Side-chain swaps in a minibinder against a DUF4286 family protein

A tryptophan on a helix is the most distinctive residue of this site on the target, a DUF4286 family protein from Chitinophagaceae. Around it lie leucines, a methionine, a glutamate and an arginine. The binder is a 91-residue minibinder. All structures and binding effects here are computed rather than measured, and they may be mistaken.

Target sequence: MYIVVHHDIADTEDFWASAQRNLPRLPEGGVKRIVNLFPNQSMDKCTCVWEADSIENLDKYLREKVGDSSRESYYQINEATAVGLFG

Starting binder: DKNDKIFVIAQLVSLDGKGKPIIEKVKTNRTKKILDIILIVKIDGKERIFRIIVDLEELKRLGSINVIIRFRNEKGNLFELRVFILYLPKN

Backbone model:
Amino acid sequence: MYIVVHHDIADTEDFWASAQRNLPRLPEGGVKRIVNLFPNQSMDKCTCVWEADSIENLDKYLREKVGDSSRESYYQINEATAVGLFG
Amino acid sequence: DKNDKIFVIAQLVSLDGKGKPIIEKVKTNRTKKILDIILIVKIDGKERIFRIIVDLEELKRLGSINVIIRFRNEKGNLFELRVFILYLPKN
């Protein structure tokens, strides 16, 4: 499934360092890949699209990898009505 | 300075679901003018090297640069290397 994630990033250095360390190692724990990465100008907010087996798998993954530096909210994309999902 | 940071965030994806892509190493070297990035990847046991050279003044001006390299291996399988290069200024 495809999941929209809103990251609210309290510790930008730790968050992006974790992304650098962990994203090359995907897939892991039912999380497959990032599809889109849309950080704001100050890099302390990011809206992403992820491919994962479930929101529960993605939340567990993100809590483990960046839970000390950010907070996330999620919704599943309606693939039947989405525009631009792959590109 | 010692408080500014550059992060190189790489993801390697099989676009057709075939092959077993791994990023083995990401090396960075920063001078006053350039960021030199070497990515060593392995696909089905075969090594491939990518090099990205980034103008530091442009990176600092933009805040980030996204480099996307799509390629096929010898079997015709399709892969995508995504490299997100982030500049966090000192504060």

At the start, the binder's first strand lays Phe7 and Ile9 against the target's helical Trp16, while its Gln11 reaches Arg33 and Ile34 on a target strand. Phe84, Leu86 and Leu88, on the binder's sixth strand, meet Met43 in a target loop. Each step makes one or more swaps in the best binder so far, called the reference.

1. What does Gln11Val + Ile23Val do on the first and second strands? Predicted affinity falls, and the start remains the reference. Binder Gln11 lies against target Arg33 and Ile34 and hydrogen-bonds to the Ile34 backbone, while binder Ile23 rests on target Pro24. A valine side chain cannot make that bond, but the variant has no reliable pose, and either swap could be responsible.

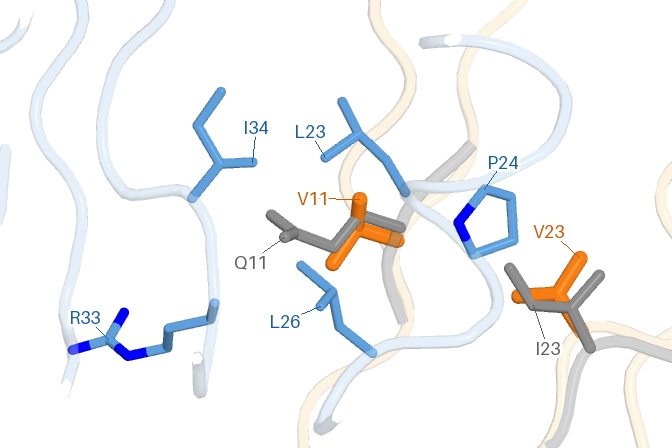
Gln11Val + Ile23Val near target Pro24, Arg33 and Ile34, with old side chains in gray, new ones in orange and target residues in blue. These views use one predicted model apiece and draw its polar contacts as dashes; the description keeps to bonds found in a majority of the models.

2. How does Ile52Leu fare on the fourth strand? The prediction is essentially unchanged, and the swap is not kept. Neither side chain keeps up any contact with the target, which probably explains the indifference.

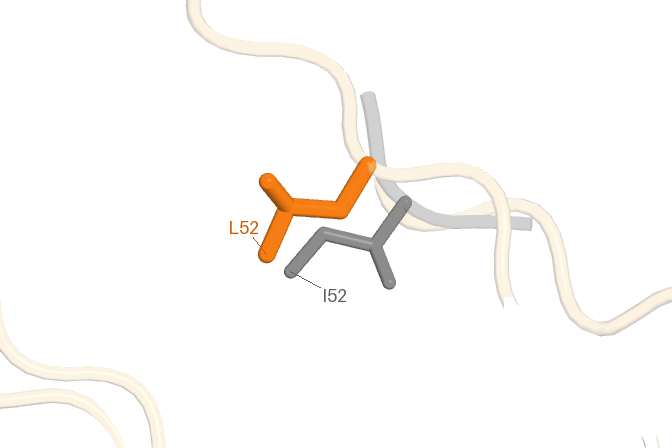
Ile52Leu, with no target residue close enough to be drawn.

3. What follows from Ile9Leu on the first strand? Predicted affinity rises, and this variant becomes the reference. Both side chains sit among target Trp16, Ala19, Gln20 and Leu23, a largely nonpolar helical patch. Leucine branches farther from the backbone and may fit that patch more comfortably. The contacts alone do not explain the gain, since the only difference is that binder Phe7 leaves target Gln20.

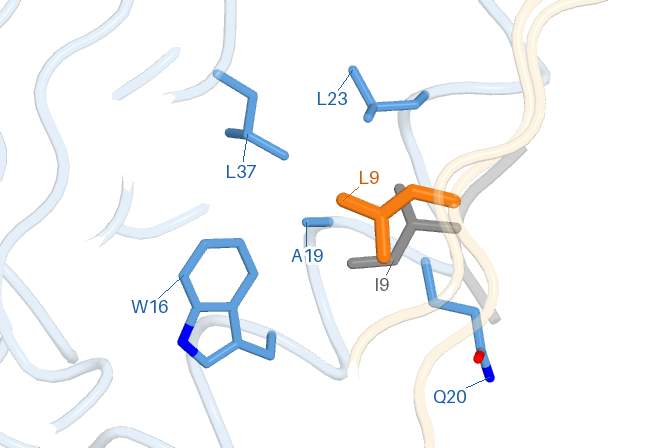
Ile9Leu with target Trp16, Ala19, Gln20 and Leu23.

4. Where does Leu9Gln + Arg82Ala leave the design? It comes out far behind in the prediction and is dropped. The model cannot place it with confidence. Glutamine puts a polar amide where leucine covered target Trp16 and Leu23, a plausible cost. Alanine removes a sixth-strand positive charge near target Arg33, and its effect cannot be separated here.

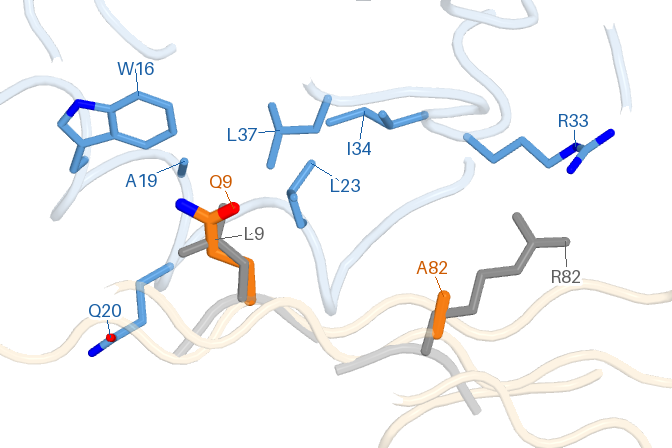
Leu9Gln + Arg82Ala with target Trp16, Leu23, Arg33 and Ile34.

5. What about Leu9Met alone? The binder is less likely to bind, by the model, so Leu9 stays. Methionine reaches the same target residues, Trp16, Ala19, Gln20 and Leu23. Being nonpolar is apparently not enough, and a flexible, unbranched chain may fill this space less snugly than leucine.

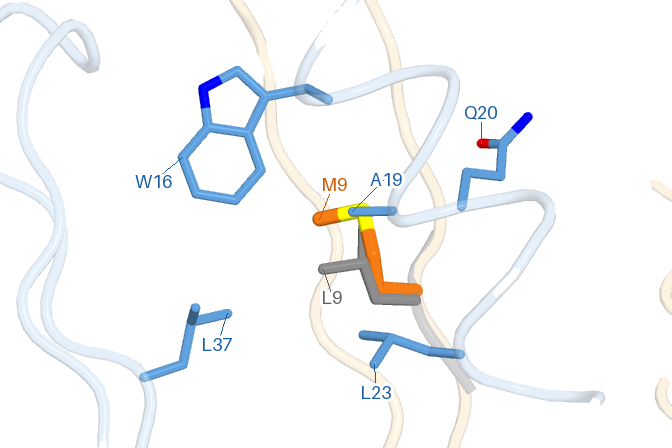
Leu9Met with target Trp16, Ala19, Gln20 and Leu23.

6. How does the model respond to Ala10Ile on the first strand? The predicted effect is negative, and alanine is retained. Either side chain only grazes target Leu23 and Pro24. Elsewhere, binder Leu86 gains contact with target Leu37, and binder Lys90 forms a salt bridge with target Glu13. These additions leave the decline unexplained, and they show that more contacts need not mean a better prediction.

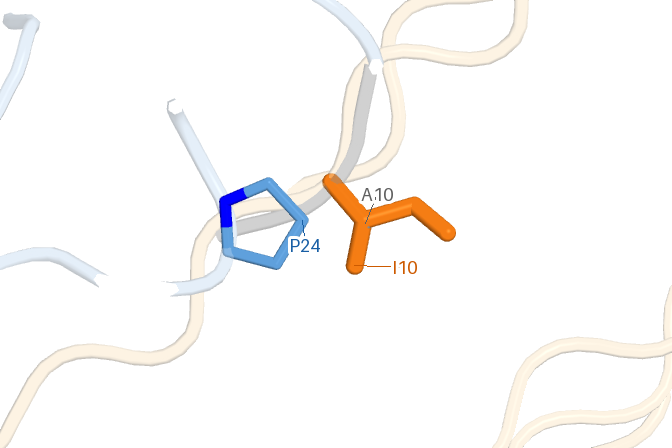
Ala10Ile beside target Pro24.

7. What happens with Phe7Tyr + Leu9Ile? Predicted affinity falls, leaving the reference as it is. Binder Tyr7 keeps the ring's contacts with target Trp16 and Ala17 but loses Glu13, while isoleucine touches the same helical patch as leucine. Step 3 ranks isoleucine below leucine, so that reversal may account for the loss. The effect of tyrosine remains open.

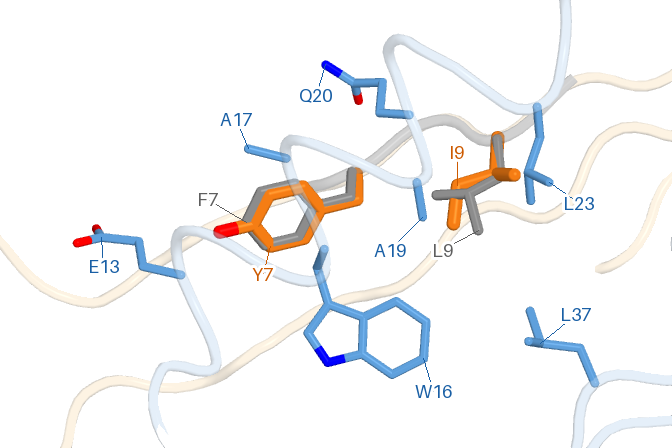
Phe7Tyr + Leu9Ile with target Glu13, Trp16, Ala17 and Leu23.

8. And what happens with Phe7Tyr + Leu88Lys? This pair comes out ahead in the prediction, and both swaps enter the reference. Binder Tyr7 rests on target Trp16 alone, giving up Glu13 and Ala17. Binder Lys88 lies against target Met43 as leucine did, plausibly using its hydrocarbon stem while its charged tip stays in water. Binder Leu86 also gains target Leu37, and binder Lys5 eases off target Glu13. Neither swap is tested alone, so the credit belongs to the pair.

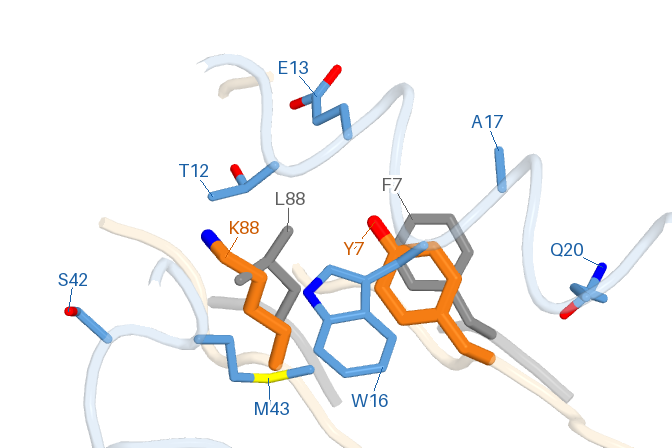
Phe7Tyr + Leu88Lys with target Glu13, Trp16, Ala17 and Met43.

9. What is the effect of Leu9Phe + Gln11Ile? Predicted affinity falls sharply, and neither swap is kept. No dependable pose emerges, so only the old contacts offer clues. Phenylalanine may be too bulky for the space by target Trp16 and Leu23, and isoleucine lacks the amide that bonds to the backbone of target Ile34.

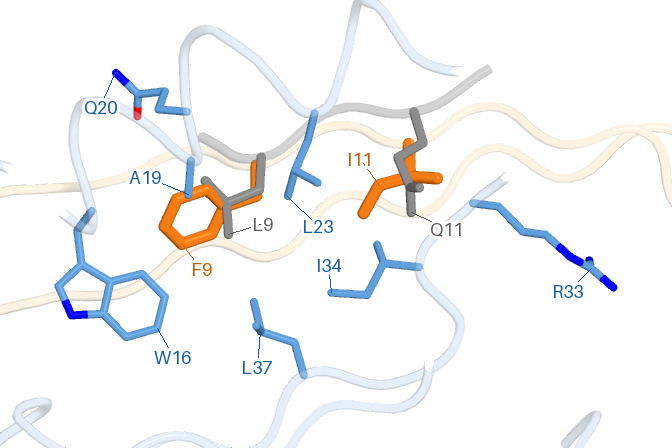
Leu9Phe + Gln11Ile with target Trp16, Leu23, Arg33 and Ile34.

10. How does Lys5Gln on the first strand compare? It is about level in the prediction, so lysine stays. In this reference, binder Lys5 only brushes target Glu13, and glutamine does the same. The opposite charges seem to contribute little at such a loose contact.

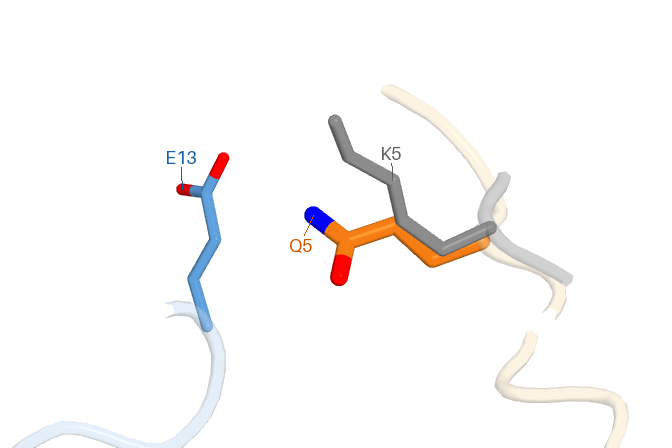
Lys5Gln beside target Glu13.

11. What comes of Leu9Ile + Gln11Val? The variant is much less likely to bind, by the model, and is set aside. Isoleucine keeps the contacts on the target helix. Valine, however, loses the hydrogen bond to target Ile34 and scarcely reaches Leu23, Arg33 or Ile34. Leu9Ile is already disfavored, but the size of this drop suggests that losing glutamine adds to the cost.

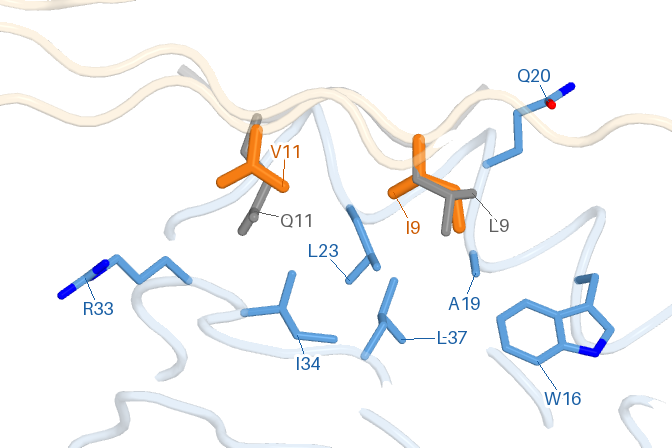
Leu9Ile + Gln11Val with target Trp16, Leu23, Arg33 and Ile34.

12. What does Arg82Gln do on the sixth strand? The predicted effect is positive, and Gln82 is carried forward. Binder Arg82 holds a positive charge close to the likewise positive target Arg33. Neutral glutamine makes only a glancing contact with target Ile34, so the gain probably reflects relief from repulsion. By extension, Leu9Gln looks the likelier cause of the loss in step 4.

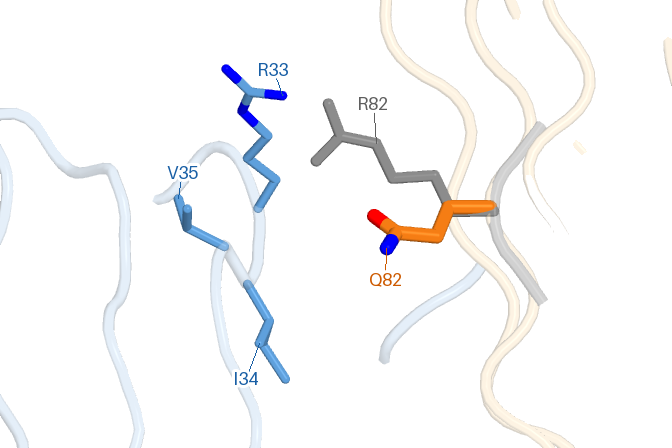
Arg82Gln with target Arg33, Ile34 and Val35.

13. Where does Ile6Val + Leu56Met rank? Predicted affinity holds about steady, and the reference is unchanged. On the binder's first strand, isoleucine and valine alike just skim target Gln20. Position 56, in the binder's helix, has no lasting target contact with either side chain.

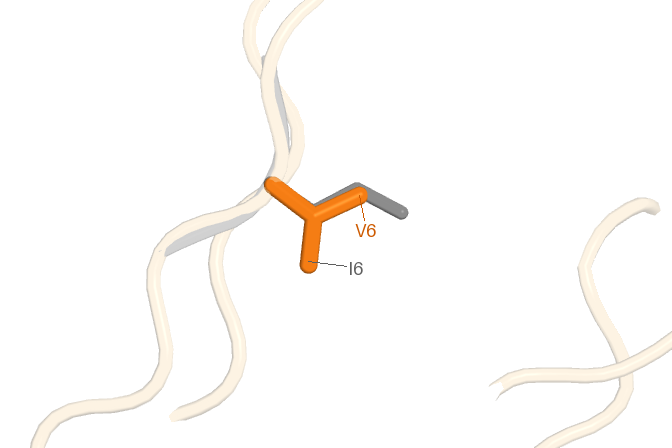
Ile6Val, with no target residue near enough to appear.

14. How does Ile6Ser fare? The prediction hardly moves, and serine is not adopted. Like isoleucine, it has only a marginal contact with target Gln20. A small polar residue serving about as well as a larger nonpolar one suggests that the interface asks little of this side chain.

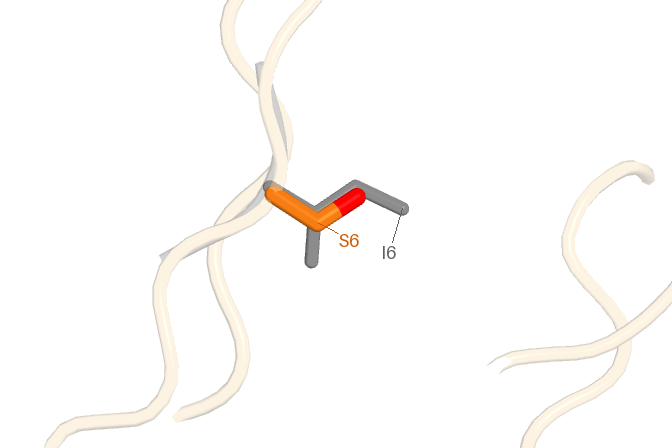
Ile6Ser, with no target residue within drawing distance.

15. What follows from Leu9Gly + Leu86Ala? The predicted effect is strongly negative, so both leucines stay. In the reference they both touch target Trp16, and binder Leu86 also covers target Leu37 and Met43. The variant has no trustworthy pose. Stripping away so much nonpolar surface is a likely cause, and glycine may also loosen the strand, but each swap's share is unknown.

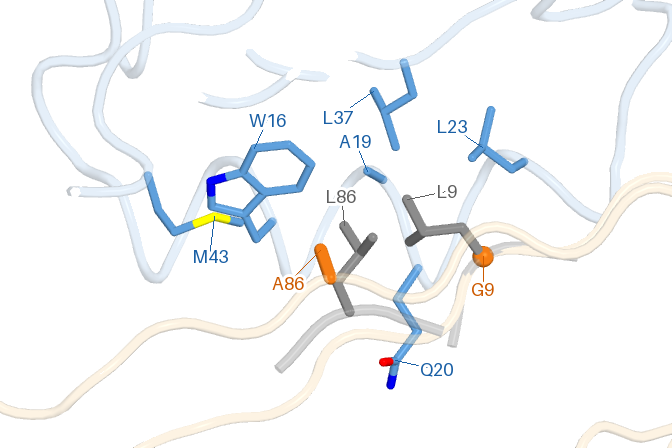
Leu9Gly + Leu86Ala with target Trp16, Leu23, Leu37 and Met43.

16. What does the model make of Val8Arg + Leu9Met? The pair comes out far behind in the prediction and is discarded. Binder Arg8 keeps valine's backbone hydrogen bond to target Gln20 and adds packing against that residue, while methionine retains leucine's partners. The drop is larger than for Leu9Met alone on an earlier reference, which suggests a cost from arginine too. The contacts do not reveal why.

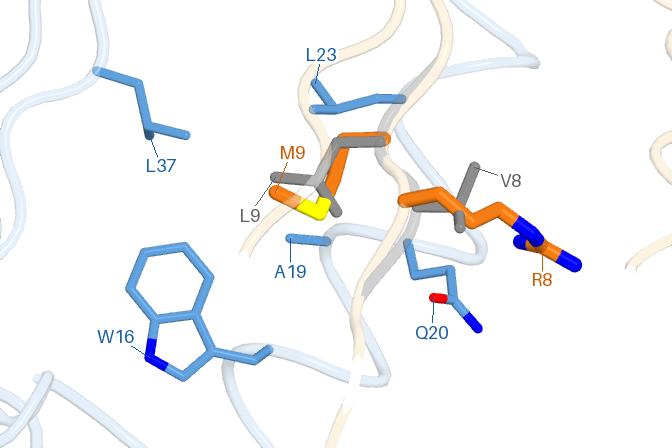
Val8Arg + Leu9Met with target Trp16, Ala19, Gln20 and Leu23.

17. What about Leu86Tyr on the sixth strand? Predicted affinity falls, and leucine remains. Tyrosine keeps target Leu37 and Met43 but trades Trp16 for Pro39, and binder Phe84 loses its own contact with target Leu37. The larger ring seems to fit poorly beside the tryptophan and may displace its neighbor.

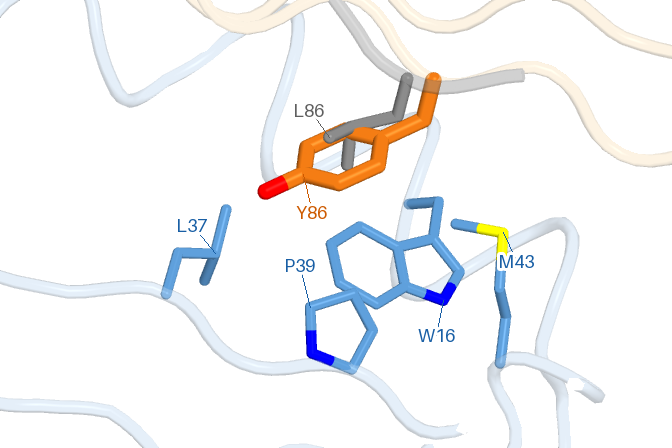
Leu86Tyr with target Trp16, Leu37, Pro39 and Met43.

18. How does Asp1Ser + Ile6Val compare? The binder is more likely to bind, by the model, and both swaps join the reference. Binder Asp1, in the loop that begins the chain, has no stable target contact, whereas serine hydrogen-bonds to target Glu13. Removing a negative side chain may ease the approach to that glutamate. Position 6 still only grazes target Gln20 and makes little difference in steps 13 and 14, so serine is the likelier contributor, though it is not tested alone.

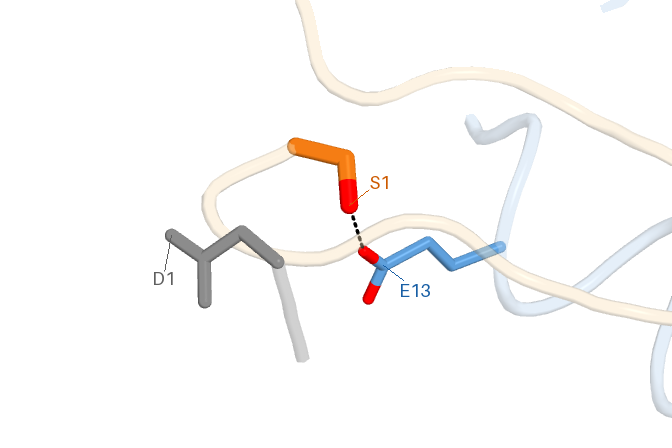
Asp1Ser beside target Glu13, with the old binder laid onto the new pose.

The best design in the series is that of step 18, which differs from the start by Asp1Ser + Ile6Val + Phe7Tyr + Ile9Leu + Arg82Gln + Leu88Lys. It comes out far ahead of the start in the prediction, and its interface is modelled with confidence.

Final binder: SKNDKVYVLAQLVSLDGKGKPIIEKVKTNRTKKILDIILIVKIDGKERIFRIIVDLEELKRLGSINVIIRFRNEKGNLFELQVFILYKPKN

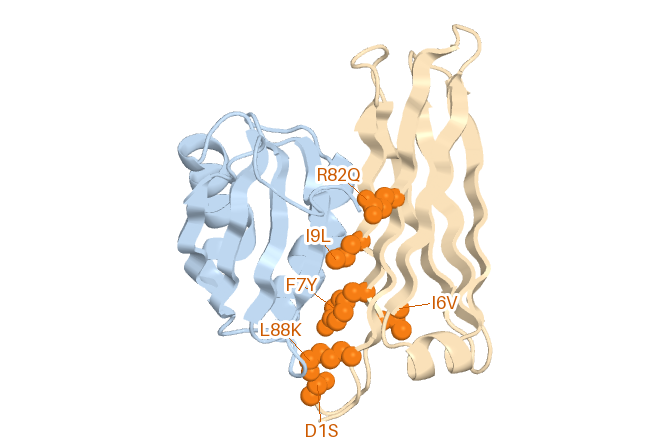
The whole final complex, with the target in pale blue, the binder in pale orange and side chains that differ from the start as orange spheres.

What does this target want from a binder? The predictions favor well-fitted nonpolar side chains around target Trp16: leucine at binder positions 9 and 86, with an aromatic ring alongside at 7. Tyr7 is favored together with Lys88, which lies against target Met43. In the best design, binder Phe84 extends the packing to target Ile34 and Leu37, while binder Val13 and Ile23 rest on target Arg33 and Pro24 respectively, though their individual worth is untested.

Around that patch, the predictions favor polar groups with a partner. Binder Gln11 bonds to the backbone of target Ile34, the binder backbone at position 8 to target Gln20, and binder Ser1 to target Glu13. Neutral glutamine is preferred at binder position 82, near target Arg33.

The predictions argue against arginine at binder position 82, isoleucine or methionine at 9, isoleucine at 10 and tyrosine at 86. On the less direct evidence of paired swaps, they also discourage replacing Gln11, placing arginine at 8, or giving position 9 a polar side chain, an aromatic ring or no side chain at all.